Minibinder substitutions against baculoviral IAP repeat-containing protein 5.1

The target is baculoviral IAP repeat-containing protein 5.1 from teleost fish.

Target sequence: MLKKLLLFLEAMASLNESSARFYSYNKMYSYDTRLQSFADWPFREECQCTPEMMATAGFVHCPSVNEPDVACCFFCLRELEGWEPEDNPWFEHIKRSPNCGFLAMKKDFCELTVAEFYHLEQERLCIYSRKTIHLKIANFRDEVEKTVHYMRTLFD

Starting binder sequence: GLEAVMKYEEAFDVMEDMMTDENTKGASPYGQEQMRKDLKEIRHPKHLMQLVKQFLIAAEEWKASKGDKEKEKYYKDRIKELSRQILEVDDQ

This is the structural model for those sequences.
Amino acid sequence: MLKKLLLFLEAMASLNESSARFYSYNKMYSYDTRLQSFADWPFREECQCTPEMMATAGFVHCPSVNEPDVACCFFCLRELEGWEPEDNPWFEHIKRSPNCGFLAMKKDFCELTVAEFYHLEQERLCIYSRKTIHLKIANFRDEVEKTVHYMRTLFD
Amino acid sequence: GLEAVMKYEEAFDVMEDMMTDENTKGASPYGQEQMRKDLKEIRHPKHLMQLVKQFLIAAEEWKASKGDKEKEKYYKDRIKELSRQILEVDDQ
């Protein structure tokens, strides 16, 4: 698996692609690490979507310049925004991504066997690869459109 | 251009190889099913990619064939046929 990932990343590097999110999310199995990401999270008091509840639900804070409340599951990569104080992070995660492998975990991260962790990492790699290939298909469709325009110039 | 299409071909080949049963059998049943669907969806883009690559090669050969009436006709006819196939497949 690691050798295949490295070959994949080398091929993506020749296309100016980055895999930094996949690598940085390796450490997000830790609740404390996910919780630390919510230092600037806007909902802290008189709400259900506290940093603690967001981290428990598997989210990492992913703010942007114009979107301070974007959260992403480290495992299934589902991004959610437009949070309201009454939102329950665990319920919202199940609702939007019911097949997420993090949600199906029956153990804390520190209790996983090497084999169990290996299978989870295989699934996380598959999810990342699927999102990458969908982006590549969309970008290729743009290249096809350029080619069709070029074809028309050849026929005058 | 052709260089860009060849880079997409390489990326699709690497992604398809990574999605093989050997690399995914540790994933959940749901993850494996999603991978199979993605592999089916890549077939249409790969077919179209081969046509686009052949077209771009033929277009370059046509331009390089100036002064040779036989080569100019050959590549012009090939360009026309590939263009027809690209438009037909692209509509699917």
């Amino acid at each position: 698996m690691l050798k295949k990932l490295l070959l994949f990343l080398e091929a993506m590097a020749s296309l100016n692609e980055s895999s930094a999110r996949f690598y940085s999310y390796n450490k997000m199995y830790s609740y404390d690490t996910r919780l630390q990401s919510f230092a600037d999270w806007p909902f802290r008091e008189e709400c259900q979507c506290t940093p603690e509840m967001m981290a428990t639900a598997g989210f990492v804070h992913c703010p942007s310049v114009n979107e301070p409340d974007v959260a992403c599951c480290f495992f299934c990569l589902r991004e959610l925004e437009g949070w309201e104080p009454e939102d329950n992070p665990w319920f919202e995660h199940i609702k939007r991504s019911p097949n997420c492998g993090f949600l199906a975990m029956k153990k804390d991260f520190c209790e996983l066997t090497v084999a169990e962790f290996y299978h989870l990492e295989q699934e996380r790699l598959c999810i990342y690869s699927r999102k990458t290939i969908h982006l590549k298909i969309a970008n290729f469709r743009d290249e096809v459109e350029k080619t069709v325009h070029y074809m028309r110039t050849l026929f005058d | 251009g052709l260089e860009a299409v060849m880079k997409y071909e390489e990326a699709f080949d690497v992604m398809e190889d990574m999605m093989t049963d050997e690399n995914t059998k540790g994933a959940s049943p749901y993850g494996q099913e999603q991978m199979r669907k993605d592999l089916k969806e890549i077939r249409h883009p790969k077919h179209l990619m081969q046509l686009v690559k052949q077209f771009l090669i033929a277009a370059e050969e046509w331009k390089a064939s100036k002064g040779d009436k036989e080569k100019e006709k050959y590549y012009k006819d090939r360009i026309k046929e590939l263009s027809r196939q690209i438009l037909e497949v692209d509509d699917q």

All structures and binding effects described here are predicted by computation, and none has been measured.

Round 1. A note on serine 83 to phenylalanine, in the binder's third helix: predicted binding goes down. Ser83 lies against target Phe155, whereas the variant cannot be placed on the target with confidence. With no reliable new contacts to inspect, the cause stays open, and the starting design remains the parent sequence.

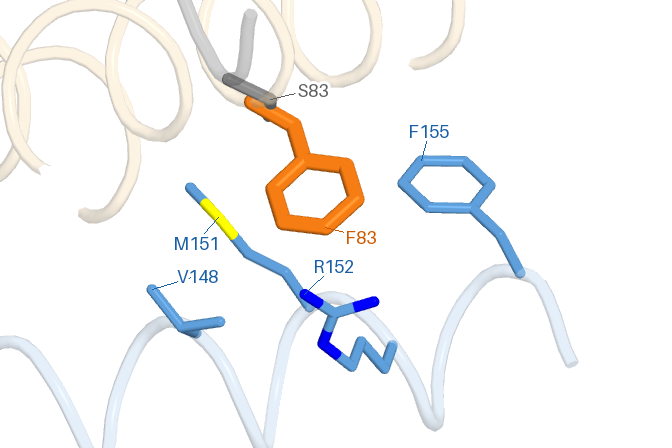
Serine 83 to phenylalanine, with the old side chain in gray, the new one in orange, and target Val148, Met151, Arg152 and Phe155 in blue. Dashes in these pictures mark polar contacts in a single prediction; only those that persist from model to model count as bonds in the text.

Round 2. With glutamate 10 to glutamine introduced in the first helix, modelled affinity holds about steady. Glu10 has no consistent partner on the target, and the neutral amide only grazes target Ala11. The charge at this peripheral position appears to matter little, and Glu10 stays.

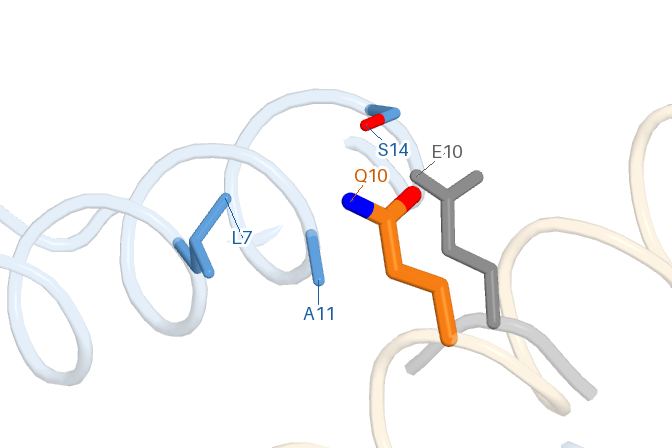
Glutamate 10 to glutamine, beside target Leu7, Ala11 and Ser14.

Round 3. The takeaway for methionine 18 to isoleucine, in the first helix, is that predicted binding hardly moves. Met18 meets target Lys4, Phe8 and Leu125, and the shorter, branched isoleucine keeps the hydrophobic partners but misses Lys4. Binder Asp21 picks up that lysine in a salt bridge, perhaps offsetting the contacts lost here and nearby. The parent sequence keeps Met18.

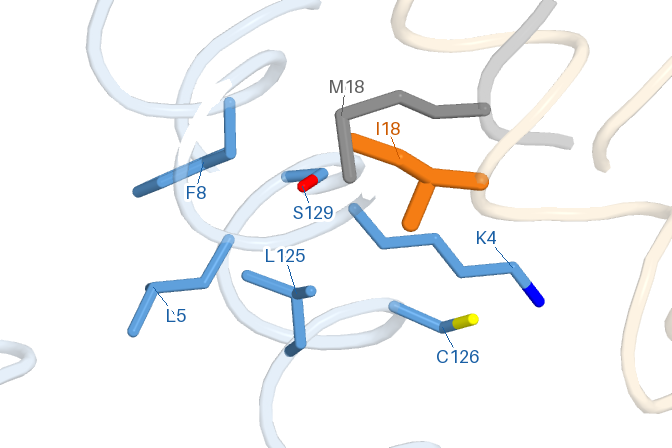
Methionine 18 to isoleucine, with target Lys4, Leu5, Phe8 and Leu125.

Round 4. In the computational screen, leucine 87 to histidine, in the third helix, is predicted to weaken binding. Leu87 rests on target Val148 and Met151, a nonpolar patch that probably suits a polar imidazole poorly. The variant yields no dependable bound structure to confirm that reading, and Leu87 is retained.

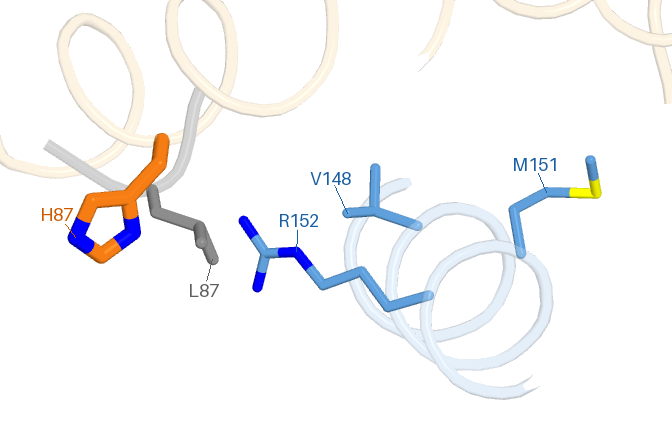
Leucine 87 to histidine, near target Val148, Met151 and Arg152.

Round 5. If aspartate 90 to arginine is introduced in the third helix, the predicted verdict is a large improvement. Asp90 forms a salt bridge with target Arg141. Arg90 instead pairs with target Glu145 and lies against Val144, although it also approaches the like charge of Arg152. Elsewhere, binder Asp21 gains a salt bridge to target Lys4, and binder Ile79 meets target Leu154. The longer side chain's reach toward Val144 may help, but this round cannot separate length from charge. Arg90 enters the parent sequence.

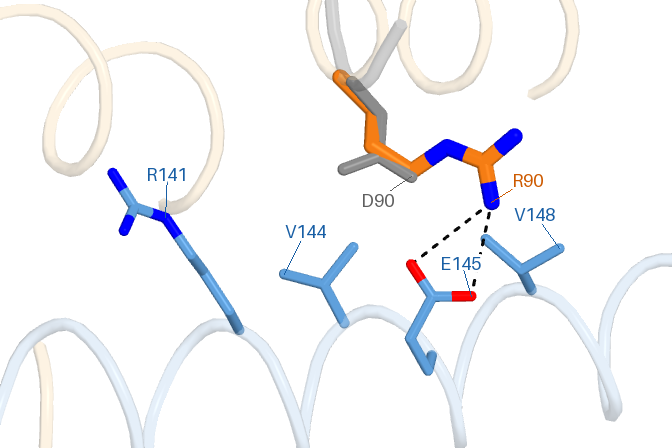
Aspartate 90 to arginine, with target Arg141, Val144, Glu145 and Val148.

Round 6. Set against the parent sequence, phenylalanine 12 to tyrosine, in the first helix, is computed to bind worse. Phe12 sits on target Ile137 and Phe140, while Tyr12 keeps only Ile137, and binder Asp21 loses its salt bridge to target Lys4. The added hydroxyl is plausibly unwelcome on so hydrophobic a surface. The substitution is dropped.

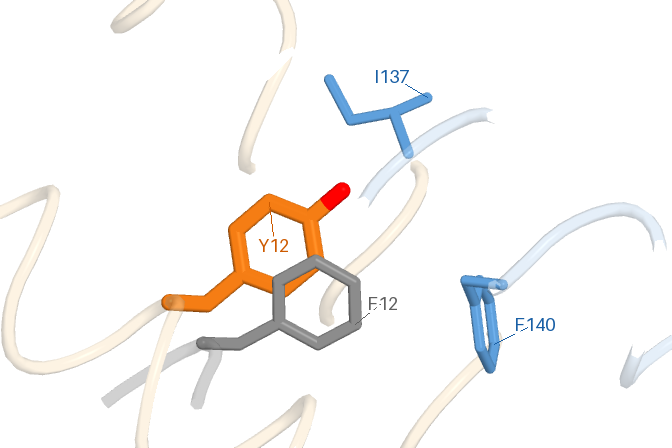
Phenylalanine 12 to tyrosine, beside target Ile137 and Phe140.

Round 7. A note on glycine 31 to methionine, in the second helix: predicted binding goes up. Gly31 makes no lasting contact, but methionine extends to target Glu123, Cys126 and Ile127. A flexible nonpolar chain likely covers surface that glycine leaves bare, and methionine also favors a helix more than glycine does. Met31 is carried forward alongside Arg90.

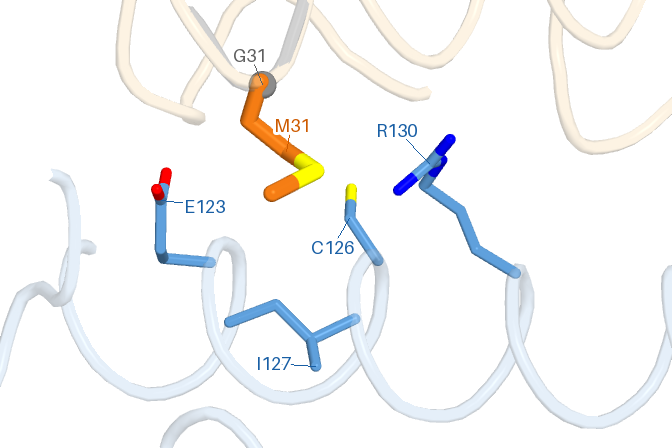
Glycine 31 to methionine, with target Glu123, Cys126, Ile127 and Arg130.

Round 8. With proline 45 to tyrosine introduced in the second helix, modelled affinity rises. In the parent sequence, Pro45 contacts target Ile137 and Phe140. Tyrosine keeps both and also leans on target Arg141, forming a hydrogen bond with it. A ring with a polar tip seems well matched to this border between hydrophobic and charged surface, and removing proline may also ease the helix. Tyr45 joins the parent sequence.

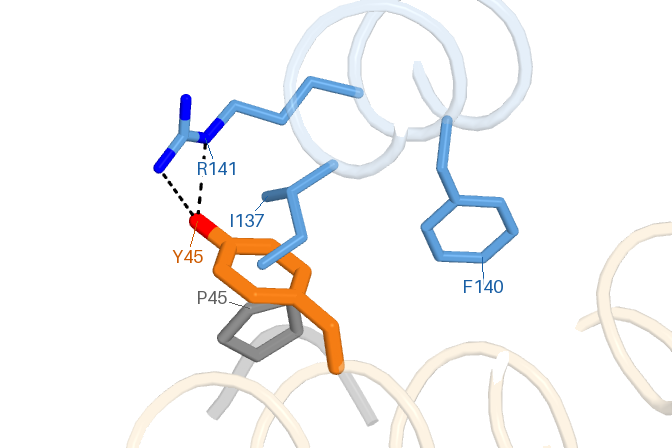
Proline 45 to tyrosine, near target Ile137, Phe140 and Arg141.

Round 9. For phenylalanine 12 to leucine, the takeaway is that predicted binding holds roughly steady. Leucine stays on target Phe140 but lets go of Ile137, while binder Met15 now also reaches Phe140. A sizeable aliphatic group apparently can stand in for the ring, perhaps with help from that neighbor. Phe12 stays.

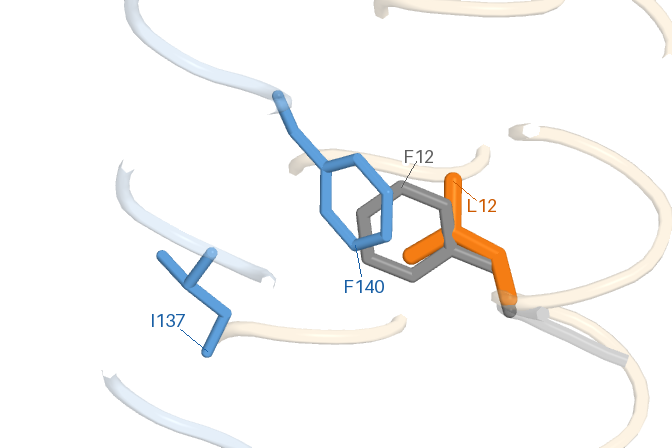
Phenylalanine 12 to leucine, with target Ile137 and Phe140.

Round 10. The screen predicts that tyrosine 8 to valine, in the first helix, weakens binding. Tyr8 spans target Lys136, Asn139 and Phe140, of which valine reaches only Phe140. The backbone hydrogen bond from binder Gly1 to target Glu143 also disappears. Valine is probably too short to cover this stretch of target helix, and it is not adopted.

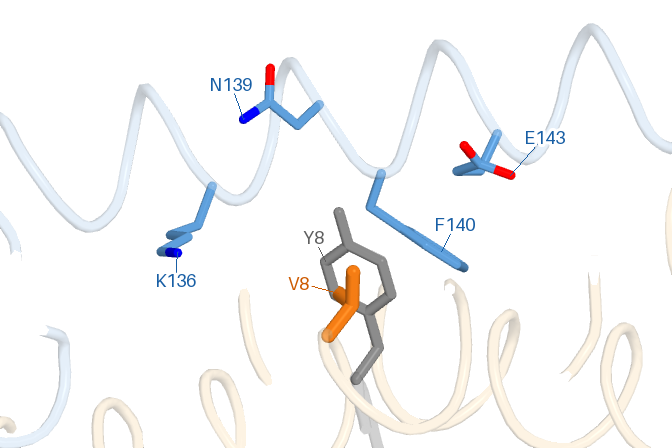
Tyrosine 8 to valine, beside target Lys136, Asn139, Phe140 and Glu143.

Round 11. If tyrosine 8 to phenylalanine is introduced, the expected verdict for binding is essentially no change. The new ring keeps target Lys136, Asn139 and Phe140 and also meets Glu143. Taken with the valine result, this suggests that the ring does the work and the hydroxyl is dispensable. The parent sequence retains Tyr8.

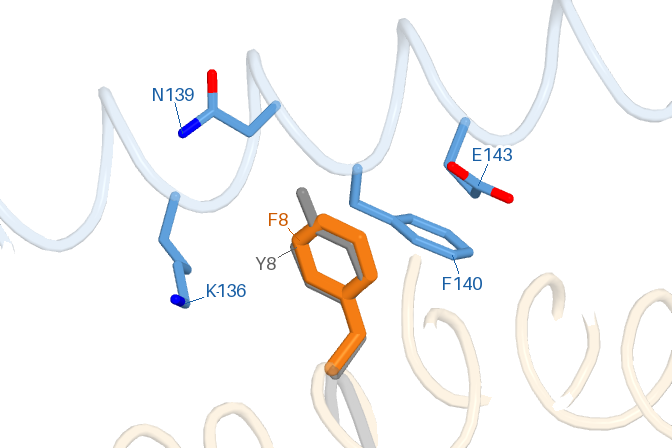
Tyrosine 8 to phenylalanine, with target Lys136, Asn139, Phe140 and Glu143.

Round 12. Compared with the parent sequence, arginine 90 to glutamate is computed to be about equivalent. The salt bridge to target Glu145 goes, as does the like-charge approach to Arg152, and glutamate only brushes target Val144 and Val148. Those electrostatic changes may cancel. A positive charge therefore seems unnecessary, and the advantage over aspartate may owe more to length or helix preference. Arg90 stays.

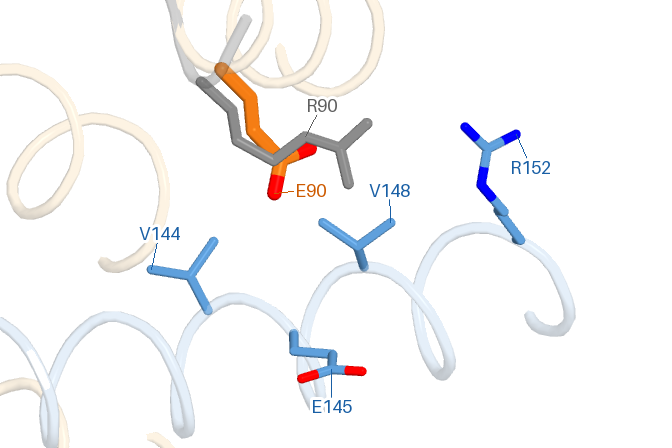
Arginine 90 to glutamate, near target Val144, Glu145, Val148 and Arg152.

Round 13. A note on phenylalanine 12 to glycine: predicted binding goes down. Without a side chain, the position loses target Ile137 and scarcely reaches Phe140. Binder Met15 gains contact with Phe140, as it does in the leucine variant, but this seems insufficient without nonpolar bulk at position 12. Glycine may also loosen the first helix, and it is set aside.

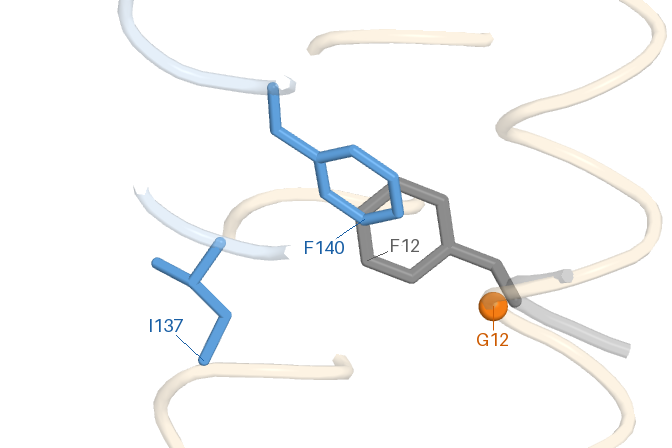
Phenylalanine 12 to glycine, beside target Ile137 and Phe140.

Round 14. With methionine 15 to lysine introduced in the first helix, modelled affinity falls. Met15 nestles among target Phe8, Ile133 and Lys136, whereas lysine meets Thr132 and Ile133. Binder Phe12 also loses target Phe140, and binder Asp17 loses its salt bridge to target Lys4. A positive charge probably fits badly in a largely nonpolar site bordered by Lys136. Met15 is kept.

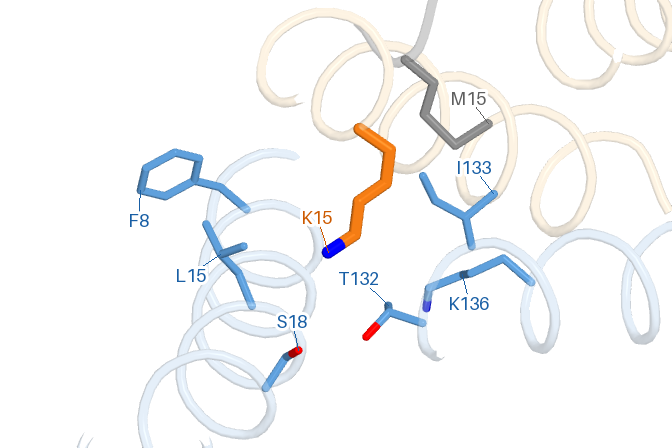
Methionine 15 to lysine, with target Phe8, Thr132, Ile133 and Lys136.

Round 15. The takeaway for phenylalanine 12 to tyrosine, now on a parent sequence carrying Met31 and Tyr45, is that predicted binding deteriorates. This time tyrosine keeps both target Ile137 and Phe140, so the contacts do not explain the result. A cost for burying the hydroxyl would fit both tyrosine rounds, though that is an inference. Phe12 remains.

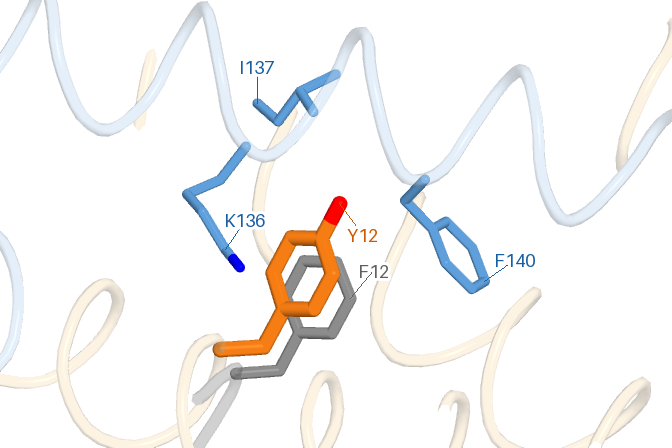
Phenylalanine 12 to tyrosine, near target Lys136, Ile137 and Phe140.

Round 16. In the screen, serine 83 to tryptophan is predicted to leave binding about unchanged. Ser83 now adjoins target Met151, and the indole spreads across Met151, Arg152 and Phe155 to no evident benefit. Since so large a ring is tolerated, bulk alone is unlikely to explain the phenylalanine result in round 1, which comes from a different parent sequence. Ser83 stays.

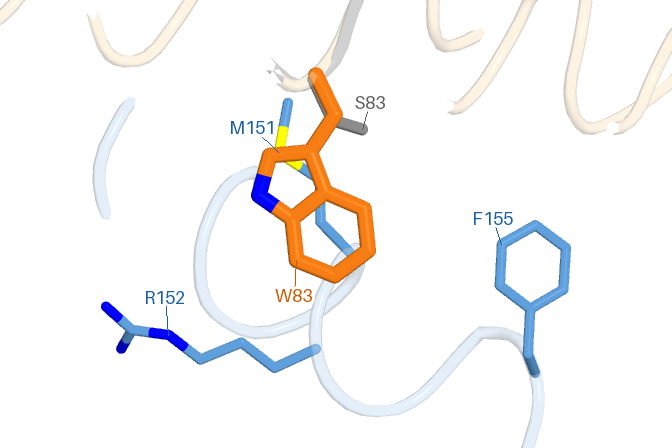
Serine 83 to tryptophan, with target Met151, Arg152 and Phe155.

Round 17. If lysine 76 to valine is introduced in the third helix, the predicted verdict is little or no change. Both side chains lie against target Phe155. The hydrocarbon stem of lysine and the methyl groups of valine presumably serve that ring equally well, with the charge adding little. Lys76 is retained.

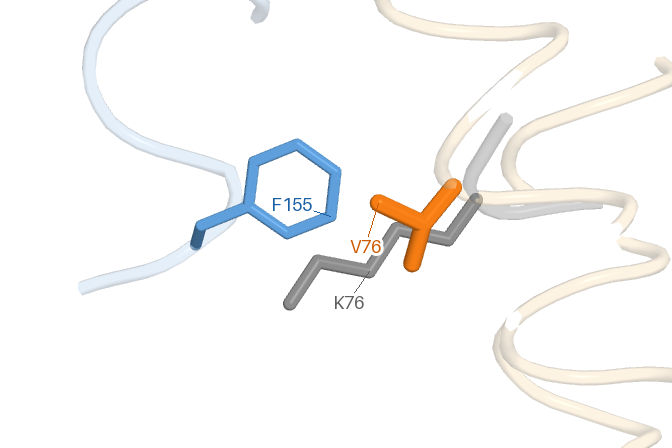
Lysine 76 to valine, beside target Phe155.

The best design overall combines glycine 31 to methionine, proline 45 to tyrosine and aspartate 90 to arginine. It is predicted to bind far better than the starting design, and its interface is modelled with confidence.

Final binder sequence: GLEAVMKYEEAFDVMEDMMTDENTKGASPYMQEQMRKDLKEIRHYKHLMQLVKQFLIAAEEWKASKGDKEKEKYYKDRIKELSRQILEVRDQ

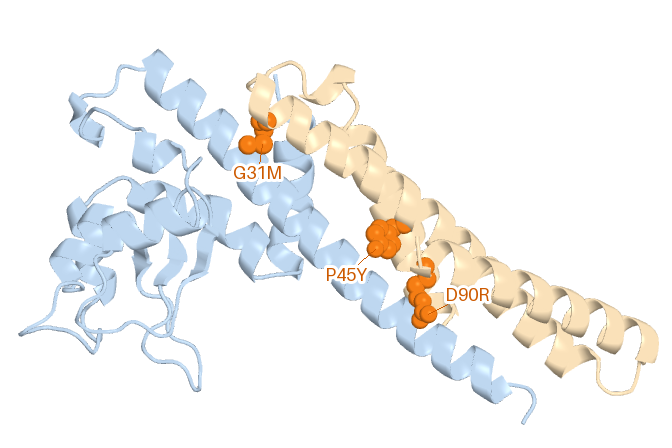
The whole final complex, with the target in pale blue, the binder in pale orange, and the side chains that differ from the start as orange spheres.

Against this target, the predictions favor nonpolar coverage of the largely helical stretch from Cys126 to Phe155, especially around Ile137 and Phe140. In the binder's first helix, that means an aromatic ring at position 8, phenylalanine or leucine at 12, methionine at 15, and methionine or isoleucine at 18. In the second helix, they favor methionine at 31, against target Cys126, and tyrosine at 45, where ring packing combines with a hydrogen bond to target Arg141. In the third, they favor leucine at 87 and a long side chain at 90, with arginine and glutamate about equal. Binder Leu48, Val52 and Phe55 also line the modelled interface, though their preferences are untested.

Binder positions 10 and 76 tolerate the uncharged replacements tried, and a large ring at 83 brings no predicted gain. The predictions argue against shrinking position 8 to valine, putting glycine or tyrosine at 12, and bringing charged or polar groups, such as lysine at 15 or histidine at 87, onto the target's hydrophobic patches.